# Mutating a minibinder against a ferredoxin

The target is a ferredoxin from the FCB group.

Target sequence: MPIKVTHLREKCIGCGSCAETDPNHWTMSSKDGKAILKKSQKKGKYFIRKIDEIFLEDTKQAAELCPVNIIEVHDHSVKKKALCEQLPE

Starting binder sequence: GPPLVTDEDVEELYRLVEELDPNEPDGIMARKMLNILRRNVRSKSAERRRRANFFFRNVVPELEKIFGRPIKPKWLQQ

Predicted complex (target, then binder):
């Protein structure tokens, strides 16, 4: 089940930590010095990508290292809990 | 292009950040940014050293938000 990663790129300060720790999903732009979430789609101010859940720990680490905390990782485990909690009887 | 950021340029910012409580969110964030910046400045990688210039320019506005005033380090006044 895929996880969703979001990046508020306009606030990126160009530290490079995400690309160094998770190079499969992040690279640094030579044009503006900011991080690029590879294969992401821009929706408003956010860049969004669905990533295979096997990379959950890698993406969490990249998010944790971001000094301005603009990388969010949305895990689908909350959806599974909600289905269980909705059981009647 | 502009000269590369040096250790001395980063040290000027560390002296400012000393005012911030290291246990408060703003003090933690400021030190985290500067630690990463210093690592890039000290890197043997030319790419990381060039990245430090862009990074330095973007750290300053973040510090200005924290301190609530303009910050004019020597490196940006060239």

All structures and binding effects here are computed predictions rather than measurements.

## Round 1: Lys32Phe and Phe54Tyr

Is binding better after Lys32Phe and Phe54Tyr, or not?

Prediction: Not. It's far worse, so the starting design remains the parent sequence, the best so far.

In the parent, Lys32 on helix 2 hydrogen-bonds to the target's Glu64 backbone and rests on Pro67. Phe54 on helix 3 covers the target's Ile13, Gly14, Asp32 and Gly33. The variant cannot be placed reliably on the target, and either mutation could be responsible.

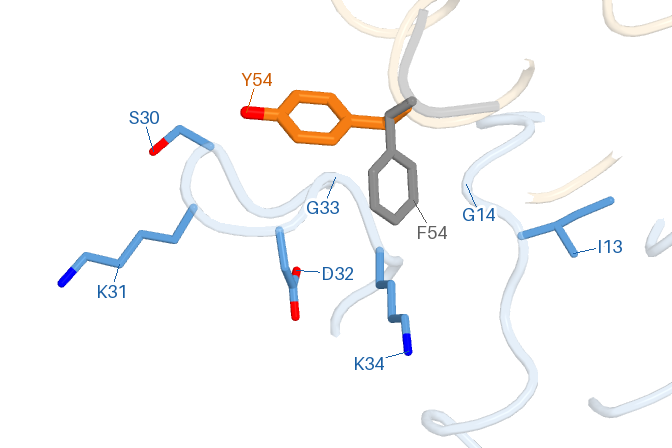
Phe54Tyr, old side chain gray and new orange, with target residues including Ile13, Gly14, Asp32 and Gly33 in blue. Here and below, any dashes link polar atoms that lie close in one sampled model; the description keeps to bonds found in a majority of the models.

## Round 2: Phe55Met and Trp75Arg

Does the Phe55Met, Trp75Arg variant show enhanced affinity over the parent sequence?

Prediction: Yes, enhanced. Both mutations are carried forward.

Met55 on helix 3 lies against the target's Ile13, Gly14 and Cys15, as phenylalanine did. Position 75, in a loop, has no lasting target contact either way. The binder's Met33, Arg51 and Phe54 gain packing, while Arg48 loses some. Flexible methionine may let its neighbours settle closer, but the two mutations' effects cannot be separated.

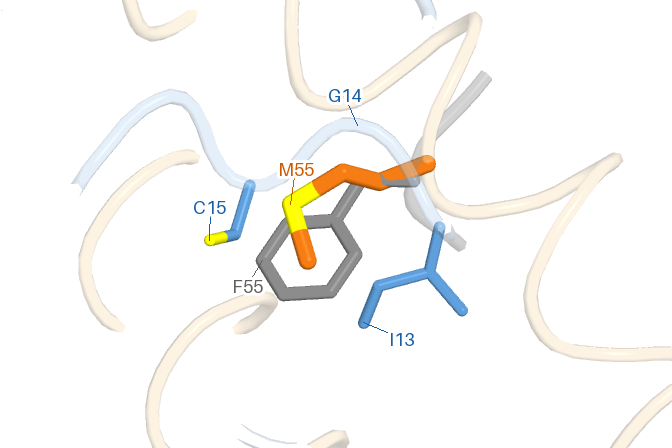
Phe55Met beside the target's Ile13, Gly14 and Cys15.

## Round 3: Met55Ala

Does Met55Ala make this binder stickier to the target?

Prediction: No, less sticky. Met55 stays.

Alanine only grazes the target's Ile13 and Gly14 and no longer reaches Cys15. The binder's Arg51 and Phe54 also lose packing. This patch appears to need a nonpolar side chain long enough to cover it.

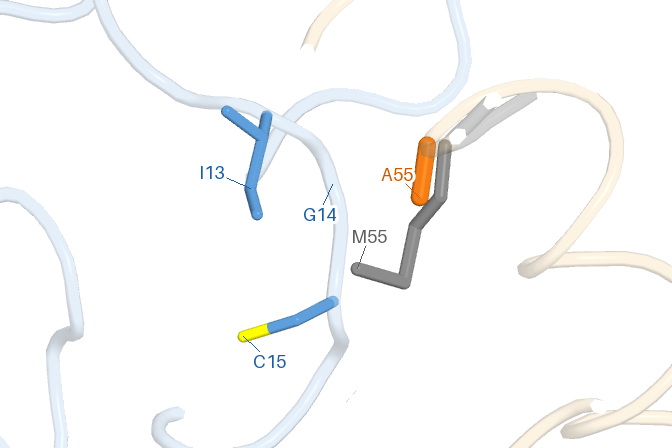
Met55Ala with the target's Ile13, Gly14 and Cys15.

## Round 4: Met33His and Asn58Gln

If the binder carried Met33His and Asn58Gln, would its binding get stronger?

Prediction: No, it would weaken sharply. Neither is kept.

Met33 on helix 2 packs against the target's Ile13 and Val68, while Asn58 on helix 3 touches Ile13 and hydrogen-bonds to its backbone. Histidine brings polarity to a greasy patch, and glutamine moves the amide one carbon farther out. Either could disturb the fit, but no dependable bound arrangement emerges to show which.

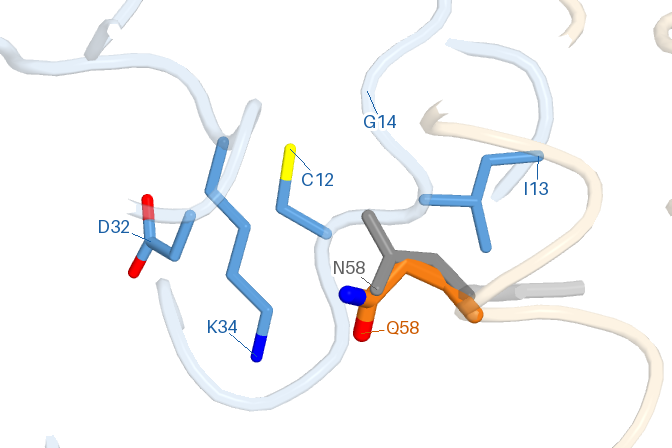
Asn58Gln near the target's Ile13, Asp32 and Lys34.

## Round 5: Asn40His

Is binding better after Asn40His, or not?

Prediction: Better, yes. His40 joins the parent sequence.

On helix 2, histidine keeps asparagine's hydrogen bond to the target's Cys15 backbone and adds packing against that residue, which the binder's Ile36 stops touching. Elsewhere, the binder's Asn58 gains a hydrogen bond to the target's Asp32 backbone, and Glu62 settles against the target's Lys11. A ring that can both bond and pack seems to suit this site.

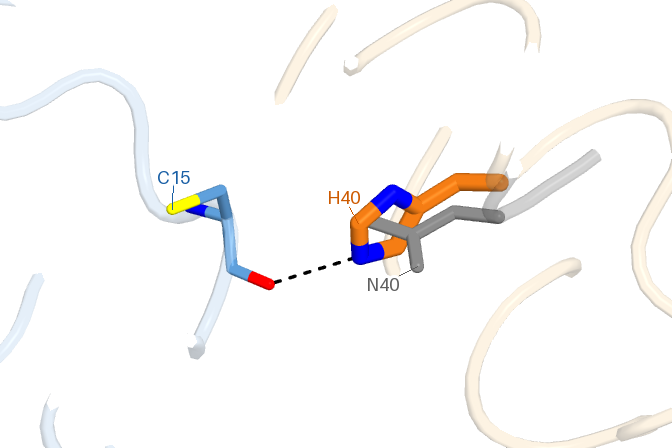
Asn40His beside the target's Cys15.

## Round 6: Glu62Gln

Does the Glu62Gln variant show enhanced affinity over the parent sequence?

Prediction: No, comparable. Glu62 stays.

Glu62 on helix 3 packs against the target's Lys11 and forms a salt bridge with it. Glutamine keeps only the packing, but the binder's Lys65 also stops sitting near the like-charged Lys11. Either the salt bridge matters little, or reduced repulsion offsets its loss.

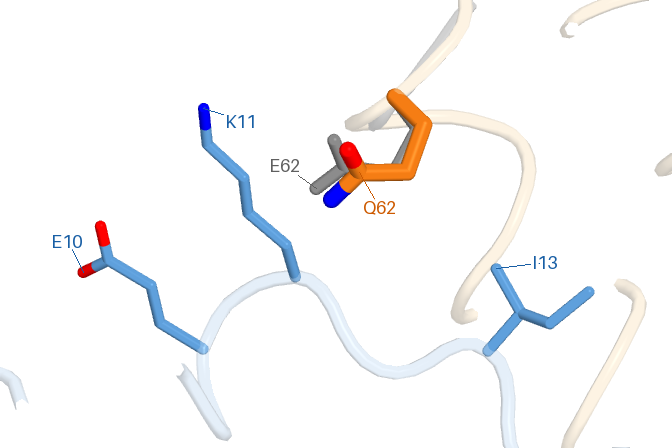
Glu62Gln with the target's Glu10, Lys11 and Ile13.

## Round 7: Phe54Leu and Val59Ala

Do Phe54Leu and Val59Ala make this binder stickier?

Prediction: No, less sticky. The parent sequence stands.

Both shrink side chains on helix 3. Leu54 still meets the target's Asp32 and Gly33 but misses Lys31, and Ala59 hardly reaches the target's Ile13, where valine packed. Reduced nonpolar contact is a likely cause, though each mutation's share is unknown.

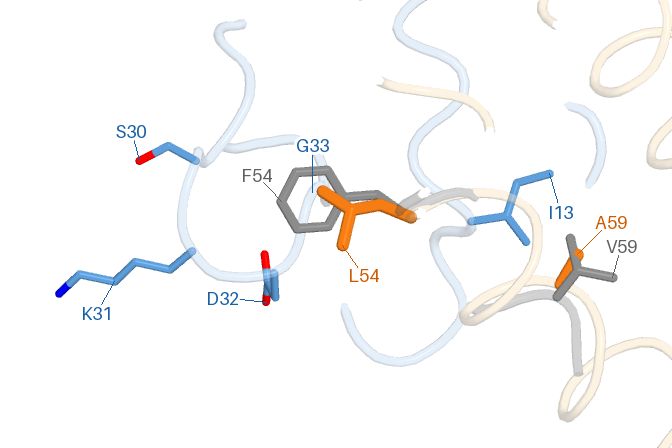
Phe54Leu and Val59Ala with the target's Ile13 and Ser30 through Gly33.

## Round 8: Lys32Ala

If the binder carried Lys32Ala, would its binding get stronger?

Prediction: No, it would stay about the same. Lys32 is retained.

In the current parent, Lys32 simply rests on the target's Pro67. Alanine gives up most of that contact with no evident cost, suggesting that this side chain contributes little.

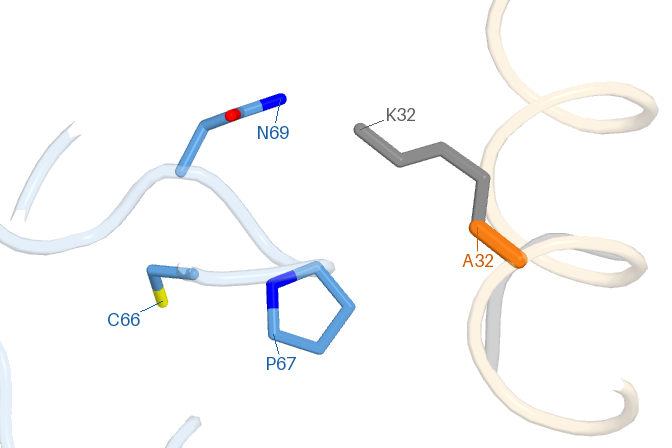
Lys32Ala near the target's Cys66, Pro67 and Asn69.

## Round 9: Asn58Ile

Is binding better after Asn58Ile, or not?

Prediction: Not. It's much worse, and Asn58 stays.

Isoleucine still packs against the target's Ile13 and Lys34, but cannot replace asparagine's hydrogen bonds to the backbone of the target's Ile13 and Asp32. Although the binder's Ile36 now reaches Ile13, Val59 loses it, and Met29 and Met33 leave the target's Val68. Those hydrogen bonds may hold the wider interface in register.

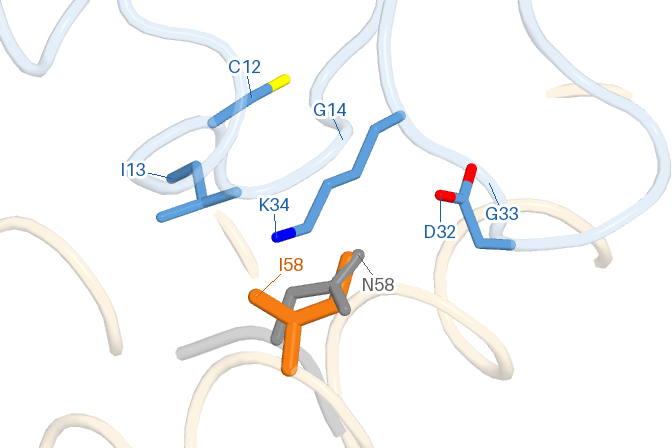
Asn58Ile among the target's Ile13, Asp32 and Lys34.

## Round 10: Arg48Lys

Does the Arg48Lys variant show enhanced affinity over the parent sequence?

Prediction: No, comparable. Arg48 remains.

From helix 3, lysine forms the same salt bridge to the target's Glu20 as arginine. Either long, positively charged side chain appears adequate.

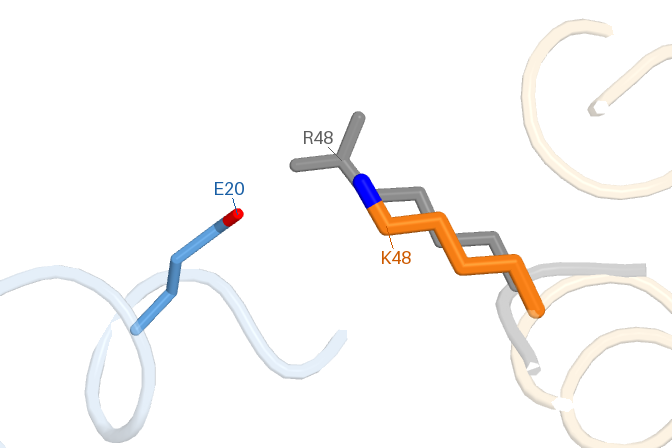
Arg48Lys opposite the target's Glu20.

## Round 11: Lys32Arg

Does Lys32Arg make this binder stickier?

Prediction: No, about equally sticky. The mutation is not adopted.

Arginine keeps the packing on the target's Pro67 and adds hydrogen bonds to Asn69 and the backbone of Glu64 and Cys66. These contacts do not explain the unchanged result, although bonds at an exposed site may merely replace bonds to water.

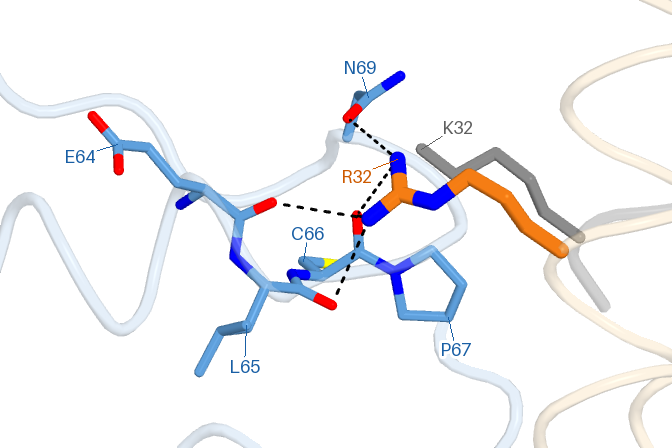
Lys32Arg with the target's Glu64, Cys66, Pro67 and Asn69.

## Round 12: Asn58Arg and Val59Ala

If the binder carried Asn58Arg and Val59Ala, would its binding get stronger?

Prediction: No, it would weaken greatly. Both are discarded.

Arg58 keeps the hydrogen bond to the target's Asp32 backbone, but loses the one to Ile13 and puts positive charge beside the target's Lys34. Ala59 no longer holds Ile13, and the binder's Met33, Phe54 and Glu62 lose packing. The result fits a need for asparagine at 58, but Val59Ala may contribute too.

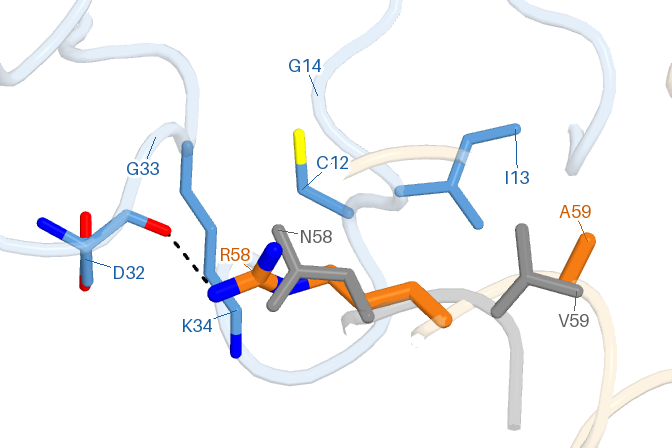
Asn58Arg and Val59Ala near the target's Ile13, Asp32 and Lys34.

## Round 13: Met29Phe and Arg51Gln

Is binding better after Met29Phe and Arg51Gln, or not?

Prediction: Not. It's worse, and the parent sequence is unchanged.

On helix 2, Phe29 touches the target's Val68 as methionine did. On helix 3, Gln51 trades arginine's packing against the target's Gly14 and Cys15 for hydrogen bonds to the backbone of Gly14 and Gly33. The lost packing or the stiffer ring at 29 could explain the decline.

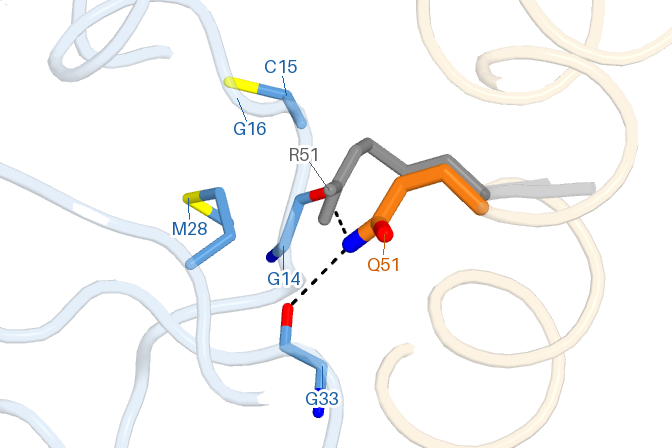
Arg51Gln with the target's Gly14, Cys15 and Gly33.

## Round 14: Met29Tyr and Met33Gln

Does the Met29Tyr, Met33Gln variant show enhanced affinity over the parent sequence?

Prediction: No, greatly diminished. Both methionines stay.

Tyr29 still meets the target's Val68, and Gln33 still meets Ile13 and Val68, so contacts alone do not account for the drop. One possibility is that polar groups pay to shed water against these hydrophobic residues and get no hydrogen bond in return.

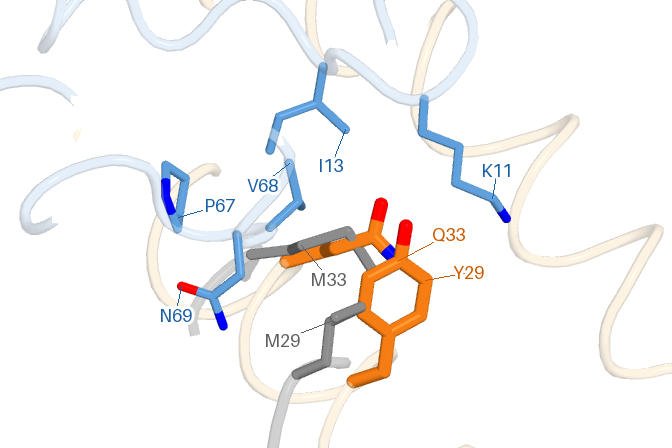
Met33Gln and Met29Tyr near the target's Ile13, Pro67 and Val68.

## Round 15: Phe54Gly

Does Phe54Gly make this binder stickier?

Prediction: No, less sticky. Phe54 is kept.

Removing the ring uncovers the target's Lys31, Asp32 and Gly33, leaving only a glancing touch on Ile13. The binder's Asn58 loses its hydrogen bond to the target's Asp32, although Arg51 gains one to the Cys15 backbone. The ring probably braces this target loop, and glycine may also loosen helix 3.

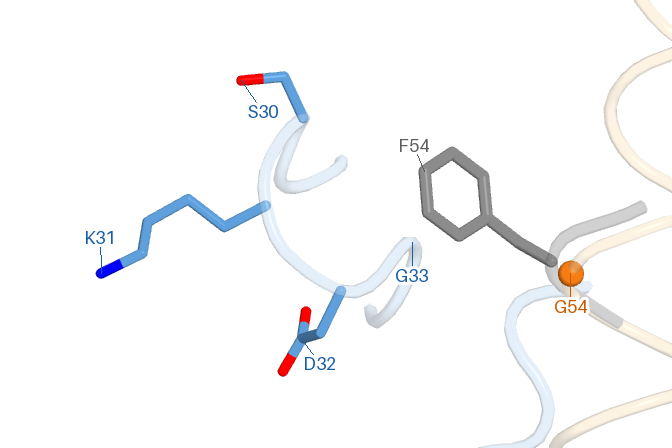
Phe54Gly beside the target's Ser30 through Gly33.

## Round 16: Met33Tyr and Arg48Asn

If the binder carried Met33Tyr and Arg48Asn, would its binding get stronger?

Prediction: No, it would weaken instead. Neither goes forward.

Tyr33 keeps methionine's contacts with the target's Ile13 and Val68, but the binder's Met29 loses Val68. Short, neutral Asn48 gives up the salt bridge to the target's Glu20. Crowding by the ring, the missing charge, or both may be at fault.

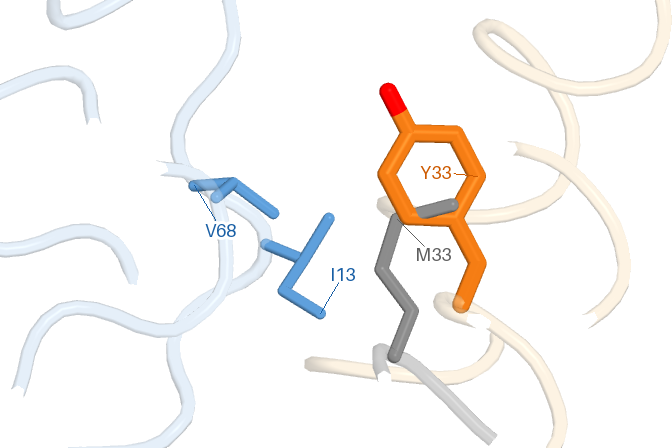
Met33Tyr against the target's Ile13 and Val68.

## Round 17: Val59Trp and Glu62Asp

Is binding better after Val59Trp and Glu62Asp, or not?

Prediction: Not. It's far worse, so the parent sequence holds.

Trp59 packs against the target's Ile13 as valine did, but is much bulkier. The shorter Asp62 scarcely reaches the target's Lys11 and forms no salt bridge. Since Glu62Gln tolerates losing that bridge, lost packing at 62 or excess bulk at 59 seems the likelier cause.

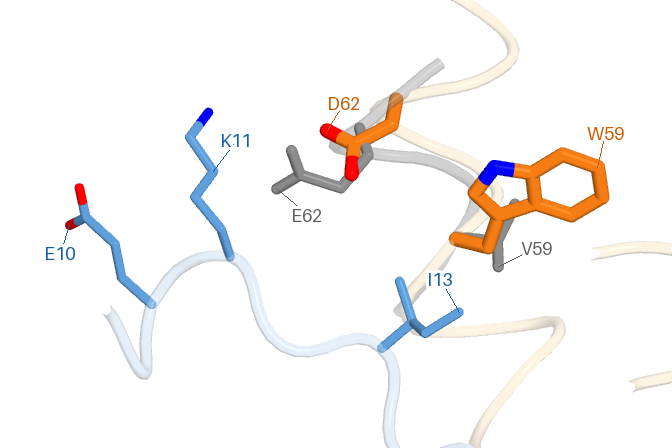
Glu62Asp and Val59Trp with the target's Glu10, Lys11 and Ile13.

## Round 18: Met33Phe and Ile36Arg

Does the Met33Phe, Ile36Arg variant show enhanced affinity over the parent sequence?

Prediction: No, diminished. Both are set aside.

Phe33 retains contact with the target's Ile13 and Val68. On helix 2, Arg36 keeps isoleucine's packing on the target's Pro67, reaches Cys15, and hydrogen-bonds to Ser17 and the Leu65 backbone. The binder's Lys32 loses Pro67. These mostly richer contacts leave the decline unexplained, though partly burying a charge could be costly.

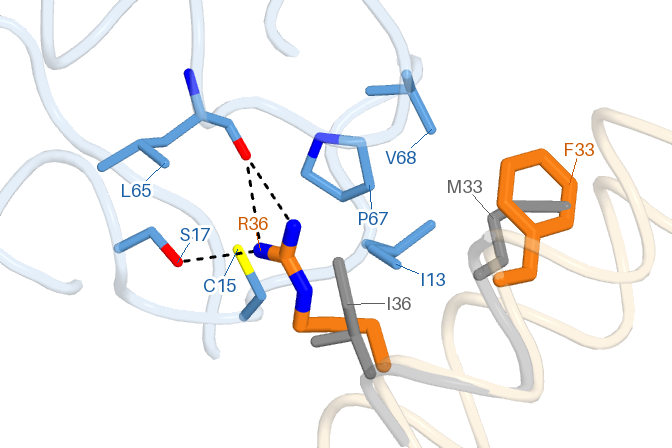
Ile36Arg and Met33Phe with the target's Ile13, Cys15, Ser17, Leu65, Pro67 and Val68.

## Round 19: Glu62Phe

Does Glu62Phe make this binder stickier?

Prediction: No, less sticky. Glu62 remains.

Phenylalanine gives up the salt bridge but packs against the target's Lys11, Ile13 and Val68. Because neutral glutamine is tolerated, charge loss alone is an unlikely explanation. A bulky, nonpolar ring may simply fit poorly beside the charged Lys11.

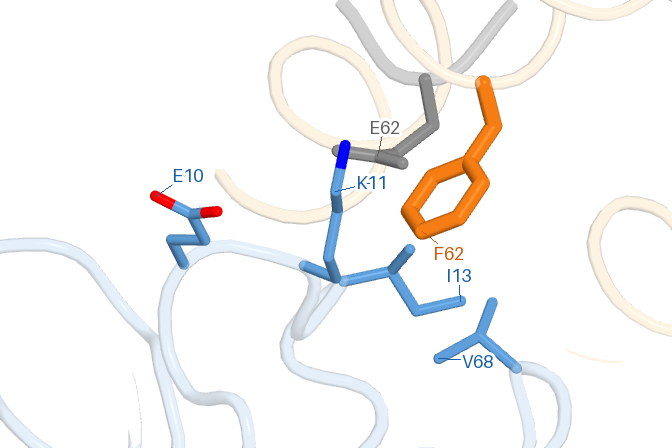
Glu62Phe near the target's Lys11, Ile13 and Val68.

## The resulting design

The best design overall comes from round 5 and carries Asn40His, Phe55Met and Trp75Arg. It is predicted to bind far better than the starting design, with a confidently modelled interface.

Final binder sequence: GPPLVTDEDVEELYRLVEELDPNEPDGIMARKMLNILRRHVRSKSAERRRRANFMFRNVVPELEKIFGRPIKPKRLQQ

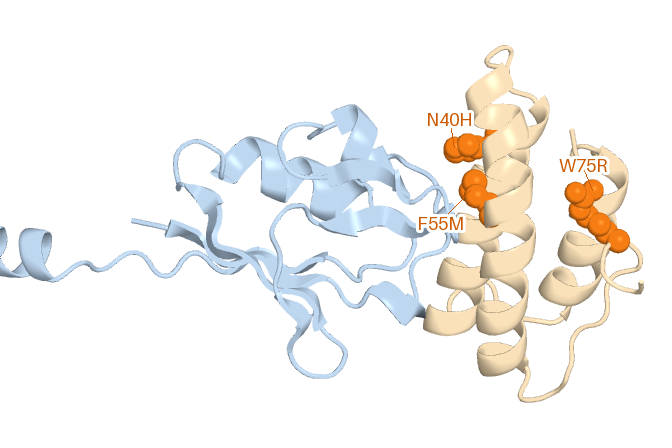
The final complex, target pale blue and binder pale orange, with side chains that differ from the start as orange spheres.

## What this target wants from a binder

The predictions favor close coverage of the target's Ile13 to Cys15 loop and Lys31 to Lys34 segment. On the binder, that means a long nonpolar methionine at 55, a phenylalanine ring at 54, and a histidine at 40 that both bonds to and packs against Cys15. Asn58 appears especially sensitive: its compact amide bonds to the target backbone, and every variant replacing it fares far worse.

Around the target's Ile13, Pro67 and Val68, the predictions favor the binder's existing hydrophobic Met29, Met33, Ile36 and Val59, with Arg51 packing on the target's Gly14 and Cys15. This evidence is less direct, because these positions change only in paired mutations.

The binder's other positions allow more choice. Position 48 accepts arginine or lysine opposite the target's Glu20, position 62 accepts glutamate or glutamine against Lys11, and position 32 accepts lysine, alanine or arginine.

The predictions argue against stripping the side chains from 54 or 55, losing the backbone hydrogen bonds made by 58, or putting phenylalanine at 62. More tentatively, they discourage polar or aromatic replacements for Met29 and Met33. Extra contacts alone do not ensure stronger predicted binding.